The starting design is a 73-residue minibinder that sets two helices and neighbouring loops against the strands and loops of a fucose-specific lectin from Pleosporales.

Target sequence: MKFTLPLLLTGLLTSLTTAIALPRGSSSAAIQIPGKSELRVYYQNGQNFIFEANVGPPTSAPSATRNIFTGVTRTNTPLAAVTWLETDPANPEIRVYYVTPRNTLAELAFIKGQWKVGADIGFAVQPDSDALYALRVGTTIIVGYSNADGNLAEAYYSTGTPVWQTYTL

Starting design: VDDDPNQEFTPEQIENLIEALRMYVNGEANAAYTDRLIKIQFRFVMKNRYGIDVNVEDVTLEDIKDLLEEIDQ

A model of the two together, with the target as the first chain:
Amino acid sequence: MKFTLPLLLTGLLTSLTTAIALPRGSSSAAIQIPGKSELRVYYQNGQNFIFEANVGPPTSAPSATRNIFTGVTRTNTPLAAVTWLETDPANPEIRVYYVTPRNTLAELAFIKGQWKVGADIGFAVQPDSDALYALRVGTTIIVGYSNADGNLAEAYYSTGTPVWQTYTL
Amino acid sequence: VDDDPNQEFTPEQIENLIEALRMYVNGEANAAYTDRLIKIQFRFVMKNRYGIDVNVEDVTLEDIKDLLEEIDQ
Repeated sequence: MKFTLPLLLTGLLTSLTTAIALPRGSSSAAIQIPGKSELRVYYQNGQNFIFEANVGPPTSAPSATRNIFTGVTRTNTPLAAVTWLETDPANPEIRVYYVTPRNTLAELAFIKGQWKVGADIGFAVQPDSDALYALRVGTTIIVGYSNADGNLAEAYYSTGTPVWQTYTL
Repeated sequence: VDDDPNQEFTPEQIENLIEALRMYVNGEANAAYTDRLIKIQFRFVMKNRYGIDVNVEDVTLEDIKDLLEEIDQ
């Protein structure tokens, strides 16, 4: 009896495209690879790991998913991402911003084809805030968040000033 | 799926999981890390670093503290 069902399930397993299940209340962010019809989608899984989904042309199923960070993140952290071309058009730079369980702003970096822990930004984020955005304007990275006072603030970093700074809007 | 005990991790990824356990034991991971989530991450460390299969339902806070003491020696 059960032998015939396992055979049918084997056929289904070869055809399965597993959906990306997101925890309730989780966030995501996305970037377009510069100059290409390619996406990268960032999300938090049920273990608070940050993942990257590699999506080719828009509307394509993901070709791969990748665990890019197993470090400590706030449950239901907001996510934001930016990308740009530096010197190697085959390896765009990517930054992913998130919030730690201590309610501090943090960064992951994709540089020369490798993910690593980014800068220790460390500015205080309002507890339970989901407000987060990131843009690159010229050579300045801007990360918008809700600060400890509950005001909209922007952390920023420029290539000429190698220190993260913040200001309230 | 997300809690599959046979997931492979790099040494750096395991060190990050150990840091999550430290924060939990020290009371720093509060509501961000539920007891069950932490016990699953403890199981990942035990499997990946020591090759030991752990039943999440049997994990105690003392088991986590004992692991951290062993690592810190």

The binder's first helix lies along target Phe49, Thr70, Gly71 and Val72, while its second gathers around target Gln47. Between them, a loop carrying Ala32 and Tyr33 reaches target Thr73, Thr75 and Pro101. All structures and effects described here come from computation, not experiment. Each trial alters the template, meaning the best binder so far, and is compared with it.

## Trial 1

Histidine in place of Ala32, with glutamine in place of binder Asn48, is predicted to be helpful. His32 keeps alanine's contacts with target Thr75 and Pro101, adding packing against target Arg74 and Thr75 and hydrogen bonds to target Asn48 and Thr75, although Tyr33 loses touch with target Pro101. Binder position 48 makes no lasting contact, so the larger, polar histidine is the likelier cause. Both substitutions enter the template.

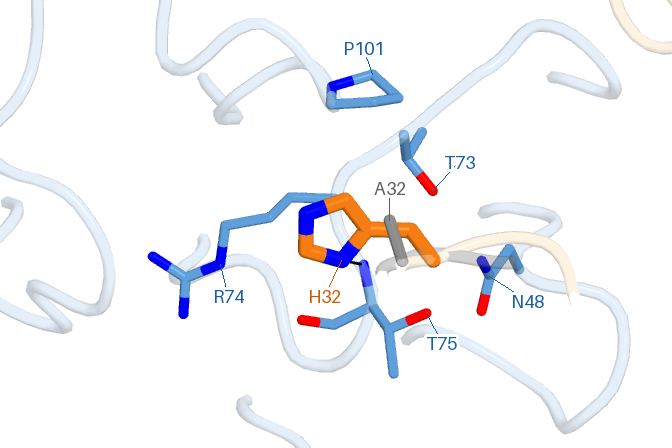
Histidine (orange) in place of Ala32 (gray), with target Asn48, Arg74, Thr75 and Pro101 in blue. The close-ups each come from a single predicted structure, whose polar contacts are dashed; the text counts only contacts that most of the models share.

## Trial 2

Serine in place of Asp2 and asparagine in place of Leu37 are predicted to be very harmful. Asp2 hydrogen-bonds to the backbone of target Gly46, and Leu37 rests against target Gln47. The variant cannot be placed reliably, perhaps because serine has less reach and asparagine less nonpolar surface.

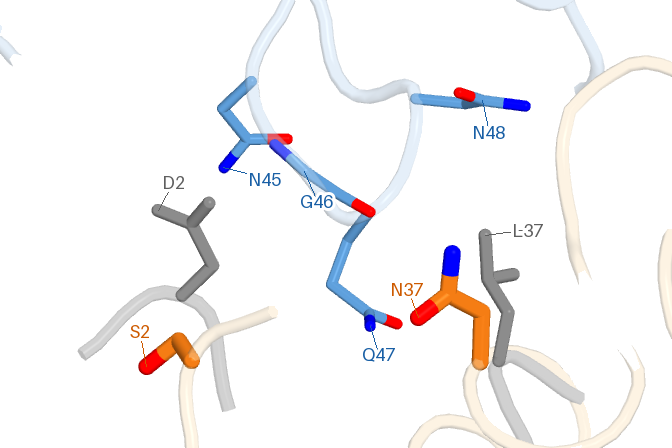
Ser2 and Asn37 overlaid on the template's pose, near target Asn45, Gly46 and Gln47.

## Trial 3

Tryptophan in place of Glu28, with tyrosine in place of Ala29, is predicted to be strongly deleterious. In the template, Glu28 forms a salt bridge with target Arg102 and Ala29 touches target Pro101. Losing the charge or crowding the loop could explain why no dependable binding mode emerges.

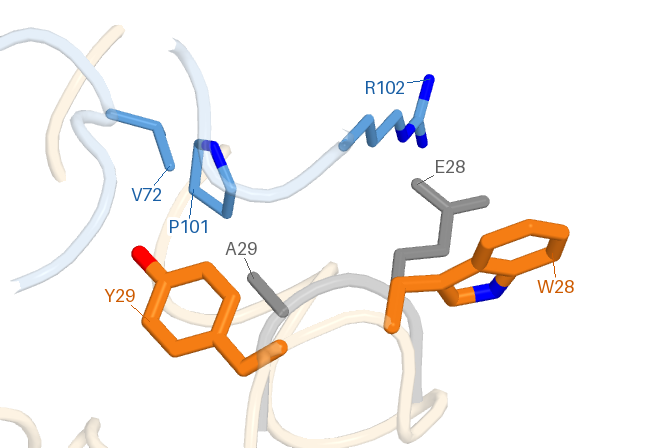
Substitutions Trp28 and Tyr29, with target Val72, Pro101 and Arg102.

## Trial 4

Arginine in place of Ala29 and isoleucine in place of Leu37 are predicted to be highly harmful. The original residues meet target Pro101 and Gln47, respectively; the variant's position is uncertain. A long, charged side chain may suit the proline poorly, or isoleucine's earlier branching may spoil the helix's fit.

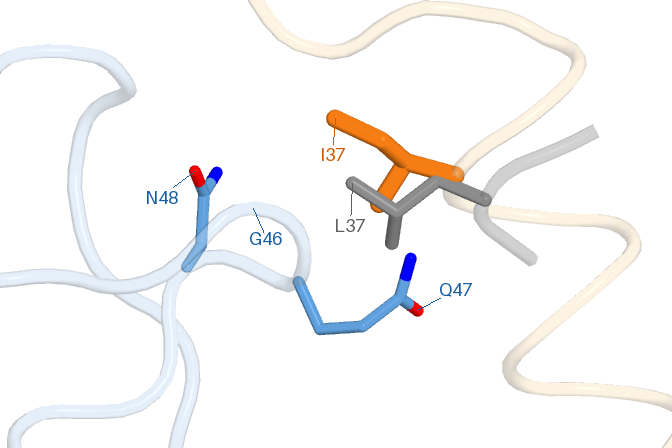
Isoleucine in place of Leu37, beside target Gly46, Gln47 and Asn48.

## Trial 5

Together, tyrosine in place of Phe9, leucine in place of Gln13 and valine in place of Ile40 are predicted to be severely deleterious. Phe9 lies against target Phe49 and Thr70, Ile40 against target Gln47, and Gln13 hydrogen-bonds to the backbone of target Asn67. Leucine cannot supply that bond, one possible reason the variant finds no clear placement.

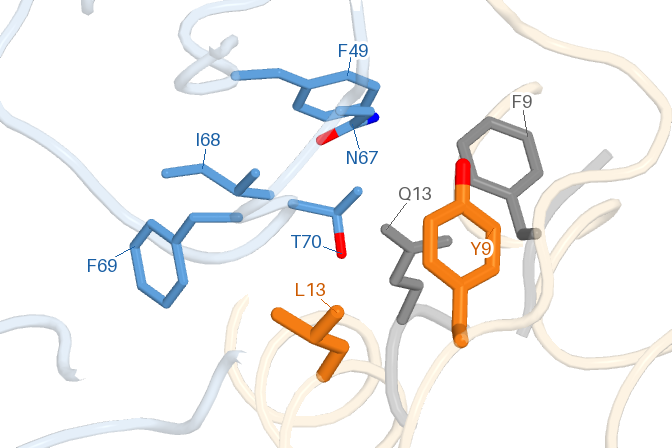
Substitutions Tyr9 and Leu13, with target Phe49, Asn67 and Thr70.

## Trial 6

Glutamate in place of Pro11, aspartate in place of Glu12 and glutamate in place of Asn30 are predicted to be beneficial. None of these positions touches the target consistently, before or after, so contacts do not explain the gain. All three are carried forward.

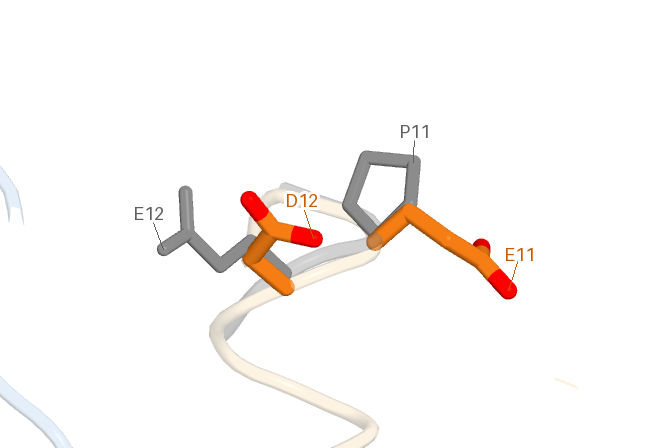
Substitutions Glu11 and Asp12, with no target residue close enough to draw.

## Trial 7

Combining valine in place of Ala20, phenylalanine in place of Leu37 and aspartate in place of Phe44 is predicted to be very harmful. Ala20 only grazes target Val72, whereas Leu37 and Phe44 cover target Gln47, with Phe44 also meeting target Phe49. No reliable complex results; trading that aromatic packing for a charge is a plausible contributor.

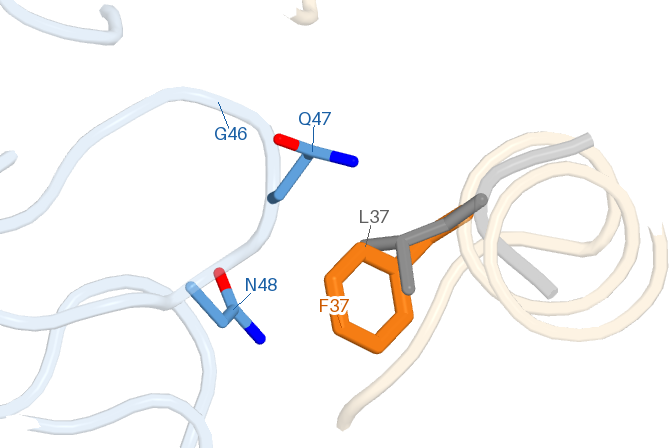
Phenylalanine in place of Leu37, near target Gly46, Gln47 and Asn48.

## Trial 8

Tryptophan in place of Asn16 and valine in place of Tyr33 are predicted to be strongly deleterious. Position 16 moves from target Thr70 and Gly71 to target Phe69 and Val117. Val33 retains only target Pro101, giving up target Asn48, Val72 and the hydrogen bond to target Thr73. His32 also loses hydrogen bonds, suggesting that the loop sits less securely.

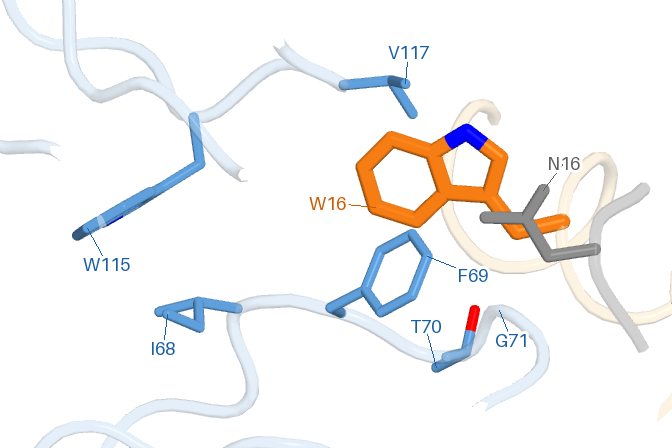
Tryptophan in place of Asn16, with target Phe69, Thr70, Gly71 and Val117.

## Trial 9

Tryptophan in place of Gln13, with glutamine in place of both Leu17 and Tyr33, is predicted to be severely harmful. The template's side chains hydrogen-bond to the target backbone at Asn67 and Thr73, and Leu17 leans on target Phe49. Disturbing helix and loop together may be why the variant has no settled position.

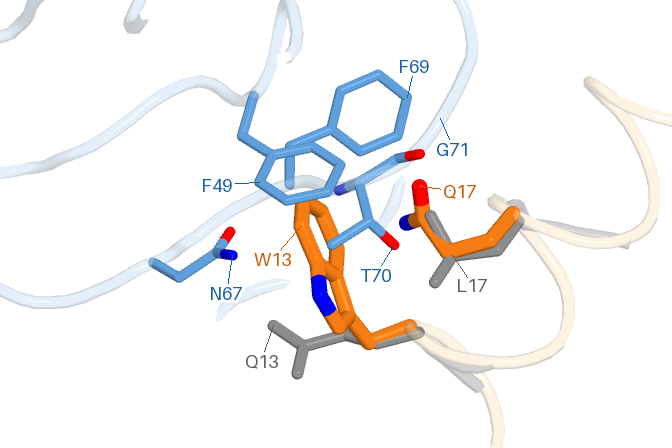
Trp13 and Gln17 overlaid on the template's pose, near target Phe49, Asn67 and Thr70.

## Trial 10

Tyrosine in place of Phe9, glutamine in place of Met23 and phenylalanine in place of Leu37 are predicted to be highly deleterious. The replaced residues contact target Phe49 and Thr70, Val72, and Gln47, respectively. Added polarity or bulk may upset this packing, but the new arrangement is too uncertain to tell.

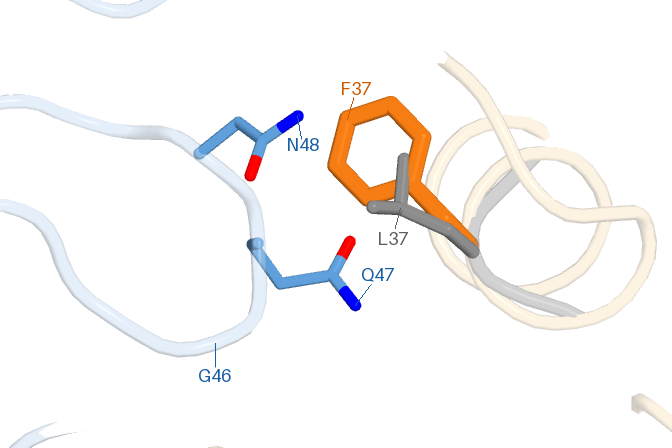
Phe37 overlaid on the template's pose, beside target Gly46, Gln47 and Asn48.

## Trial 11

Isoleucine in place of Leu17 and valine in place of Ala29 are predicted to be helpful. Ile17 keeps target Phe49 and adds target Thr70; Val29 keeps target Pro101 and adds target Val72. These modest nonpolar changes appear to extend existing packing, though their shares cannot be separated. Both join the template.

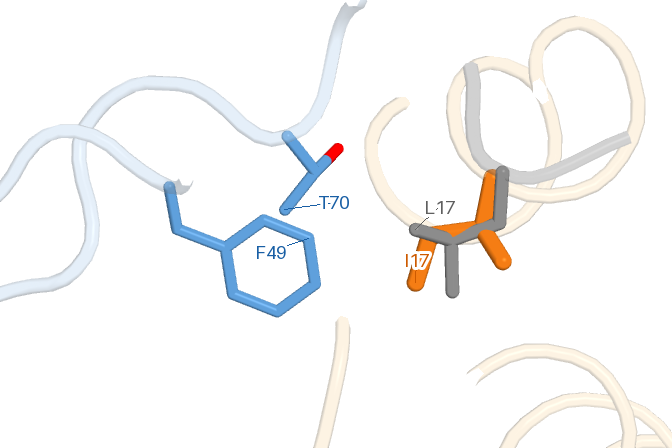
Isoleucine in place of Leu17, with target Phe49 and Thr70.

## Trial 12

Leucine in place of Glu28, histidine in place of Gln41 and isoleucine in place of Phe44 are predicted to be very harmful. Leucine cannot preserve the salt bridge to target Arg102. Gln41's hydrogen bonds to target Gln47 and Phe44's contact with target Phe49 may suffer too, although no trustworthy placement shows this.

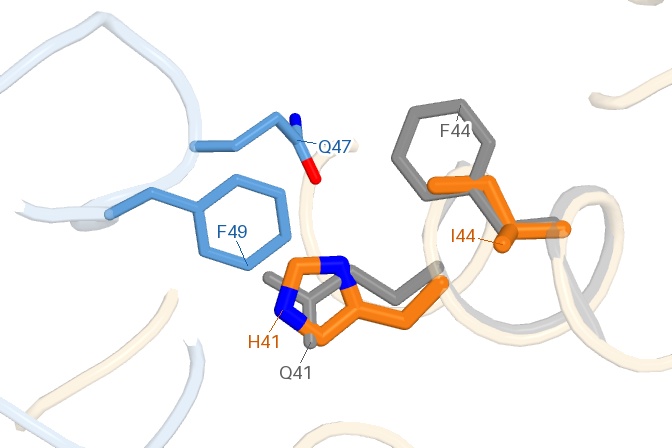
His41 and Ile44 overlaid on the template's pose, with target Gln47 and Phe49.

## Trial 13

Tyrosine in place of each of Gln13, Ile17 and Leu37 is predicted to be strongly deleterious. In the template these residues already fit against target Thr70, Phe49 and Gln47. The large rings may not find room, consistent with the variant's poorly defined position.

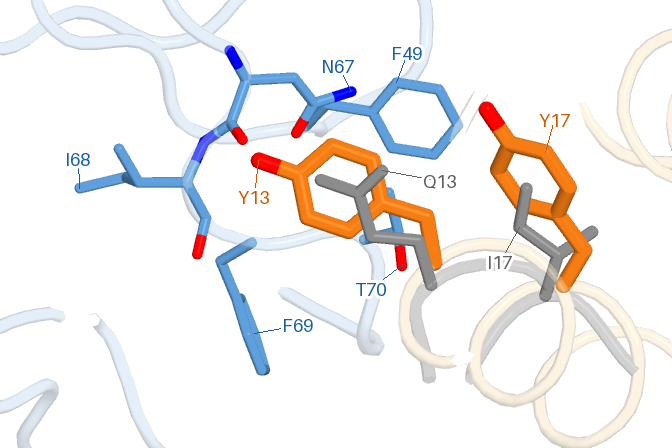
Tyr13 and Tyr17 overlaid on the template's pose, near target Phe49, Asn67 and Thr70.

## Trial 14

Pairing isoleucine in place of Gln13 with proline in place of Asn16 is predicted to be severely harmful. The original pair engages target Asn67, Thr70 and Gly71, while the variant lacks a convincing fit. Isoleucine has no hydrogen-bonding side chain, and proline may distort the first helix.

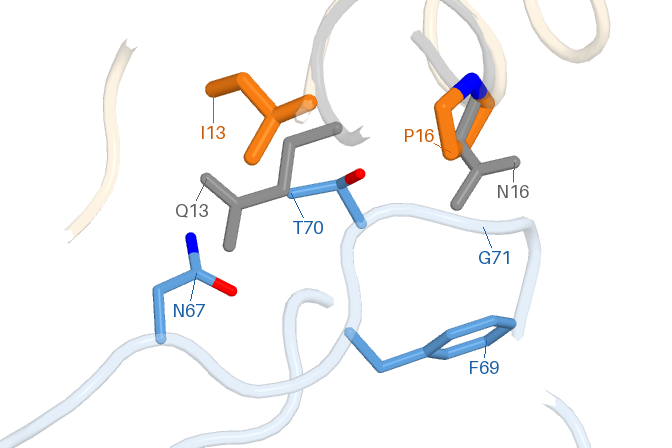
Ile13 and Pro16 overlaid on the template's pose, with target Asn67, Thr70 and Gly71.

## Trial 15

Tryptophan in place of Ile17 and glutamine in place of His32 are predicted to be highly deleterious. The variant's contacts are unresolved. Tryptophan may crowd target Phe49 and Thr70, where isoleucine fits, and glutamine may not reproduce histidine's packing against target Arg74, Thr75 and Pro101.

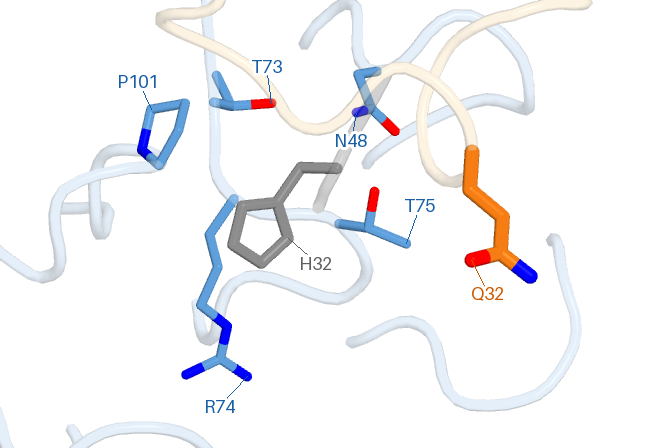
Gln32 overlaid on the template's pose, near target Arg74, Thr75 and Pro101.

## Trial 16

Tyrosine in place of Phe9, phenylalanine in place of Tyr33 and arginine in place of Ile40 are predicted to be very harmful. The hydroxyl that bonds to target Thr73 disappears, another appears on the ring that met target Phe49, and a charge replaces a nonpolar neighbour of target Gln47. Any of these could account for the uncertain placement.

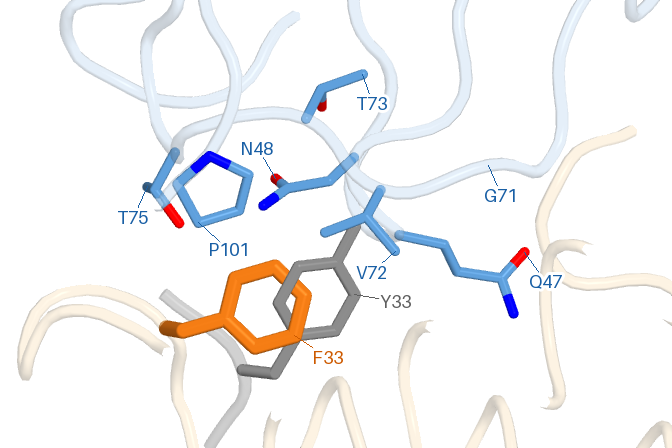
Phenylalanine in place of Tyr33, with target Asn48, Val72 and Thr73.

## Trial 17

As a set, tyrosine in place of Gln13, lysine in place of Ile40 and leucine in place of Gln41 are predicted to be strongly harmful. The glutamine amides that bond to target Asn67 and Gln47 are gone, and Ile40's packing beside the latter is at risk. These losses may explain why no clear binding mode remains.

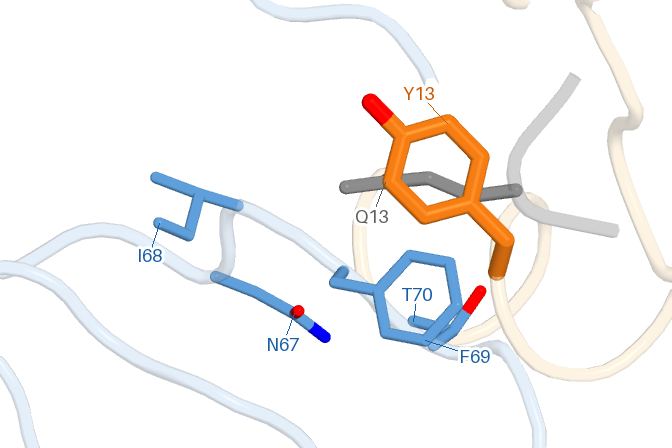
Tyrosine in place of Gln13, near target Asn67, Phe69 and Thr70.

## Trial 18

Histidine in place of Asn16, with glutamate in place of Tyr33, is predicted to be severely deleterious. His16 keeps target Thr70 and exchanges target Gly71 for Phe69. Glu33 holds none of tyrosine's contacts with target Asn48, Val72 and Thr73. Although Leu37 gains target Asn48, Val29 and His32 lose contacts, again suggesting that tyrosine supports the loop.

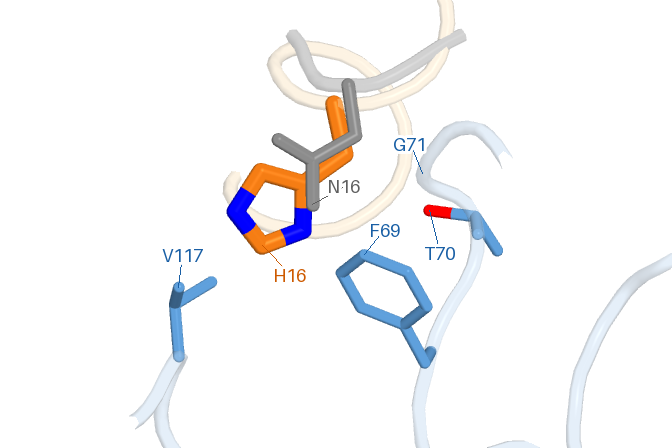
Histidine in place of Asn16, with target Phe69, Thr70 and Gly71.

## What the target wants

The best design is the template from trial 11, predicted to be far better than the start, with a confidently modelled interface. It carries Glu11, Asp12, Ile17, Val29, Glu30, His32 and Gln48.

Final design: VDDDPNQEFTEDQIENIIEALRMYVNGEVEAHYTDRLIKIQFRFVMKQRYGIDVNVEDVTLEDIKDLLEEIDQ

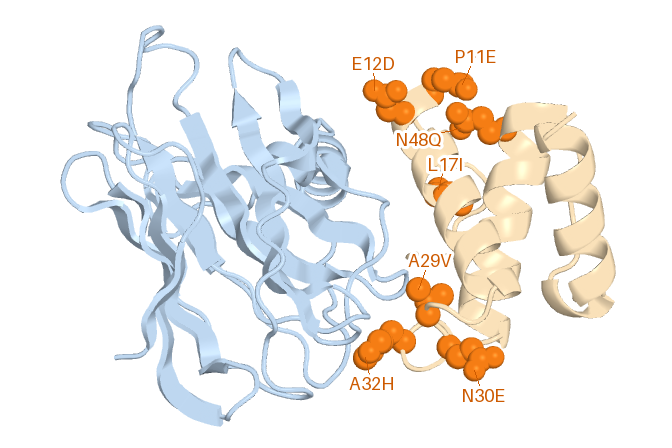
The final complex, with the target pale blue, the binder pale orange and side chains changed from the start as orange spheres.

The predictions favor nonpolar packing around target Phe49 and Gln47, supplied by binder Phe9, Ile17, Leu37, Ile40 and Phe44. They also favor polar partners for the target backbone: binder Asp2 for Gly46, binder Gln13 for Asn67 and binder Gln41 for Gln47. In the binder's central loop, the preferred set is acidic Glu28 facing target Arg102, compact Val29 against target Val72 and Pro101, and the hydrogen-bonding rings of His32 and Tyr33 along target Thr73 to Thr75.

They disfavor combinations that put large aromatics at binder positions 13, 16, 17 or 37, add charge at 40 or 44, or replace Tyr33 or Leu37. Because every trial changes several residues, each single-position preference remains an inference.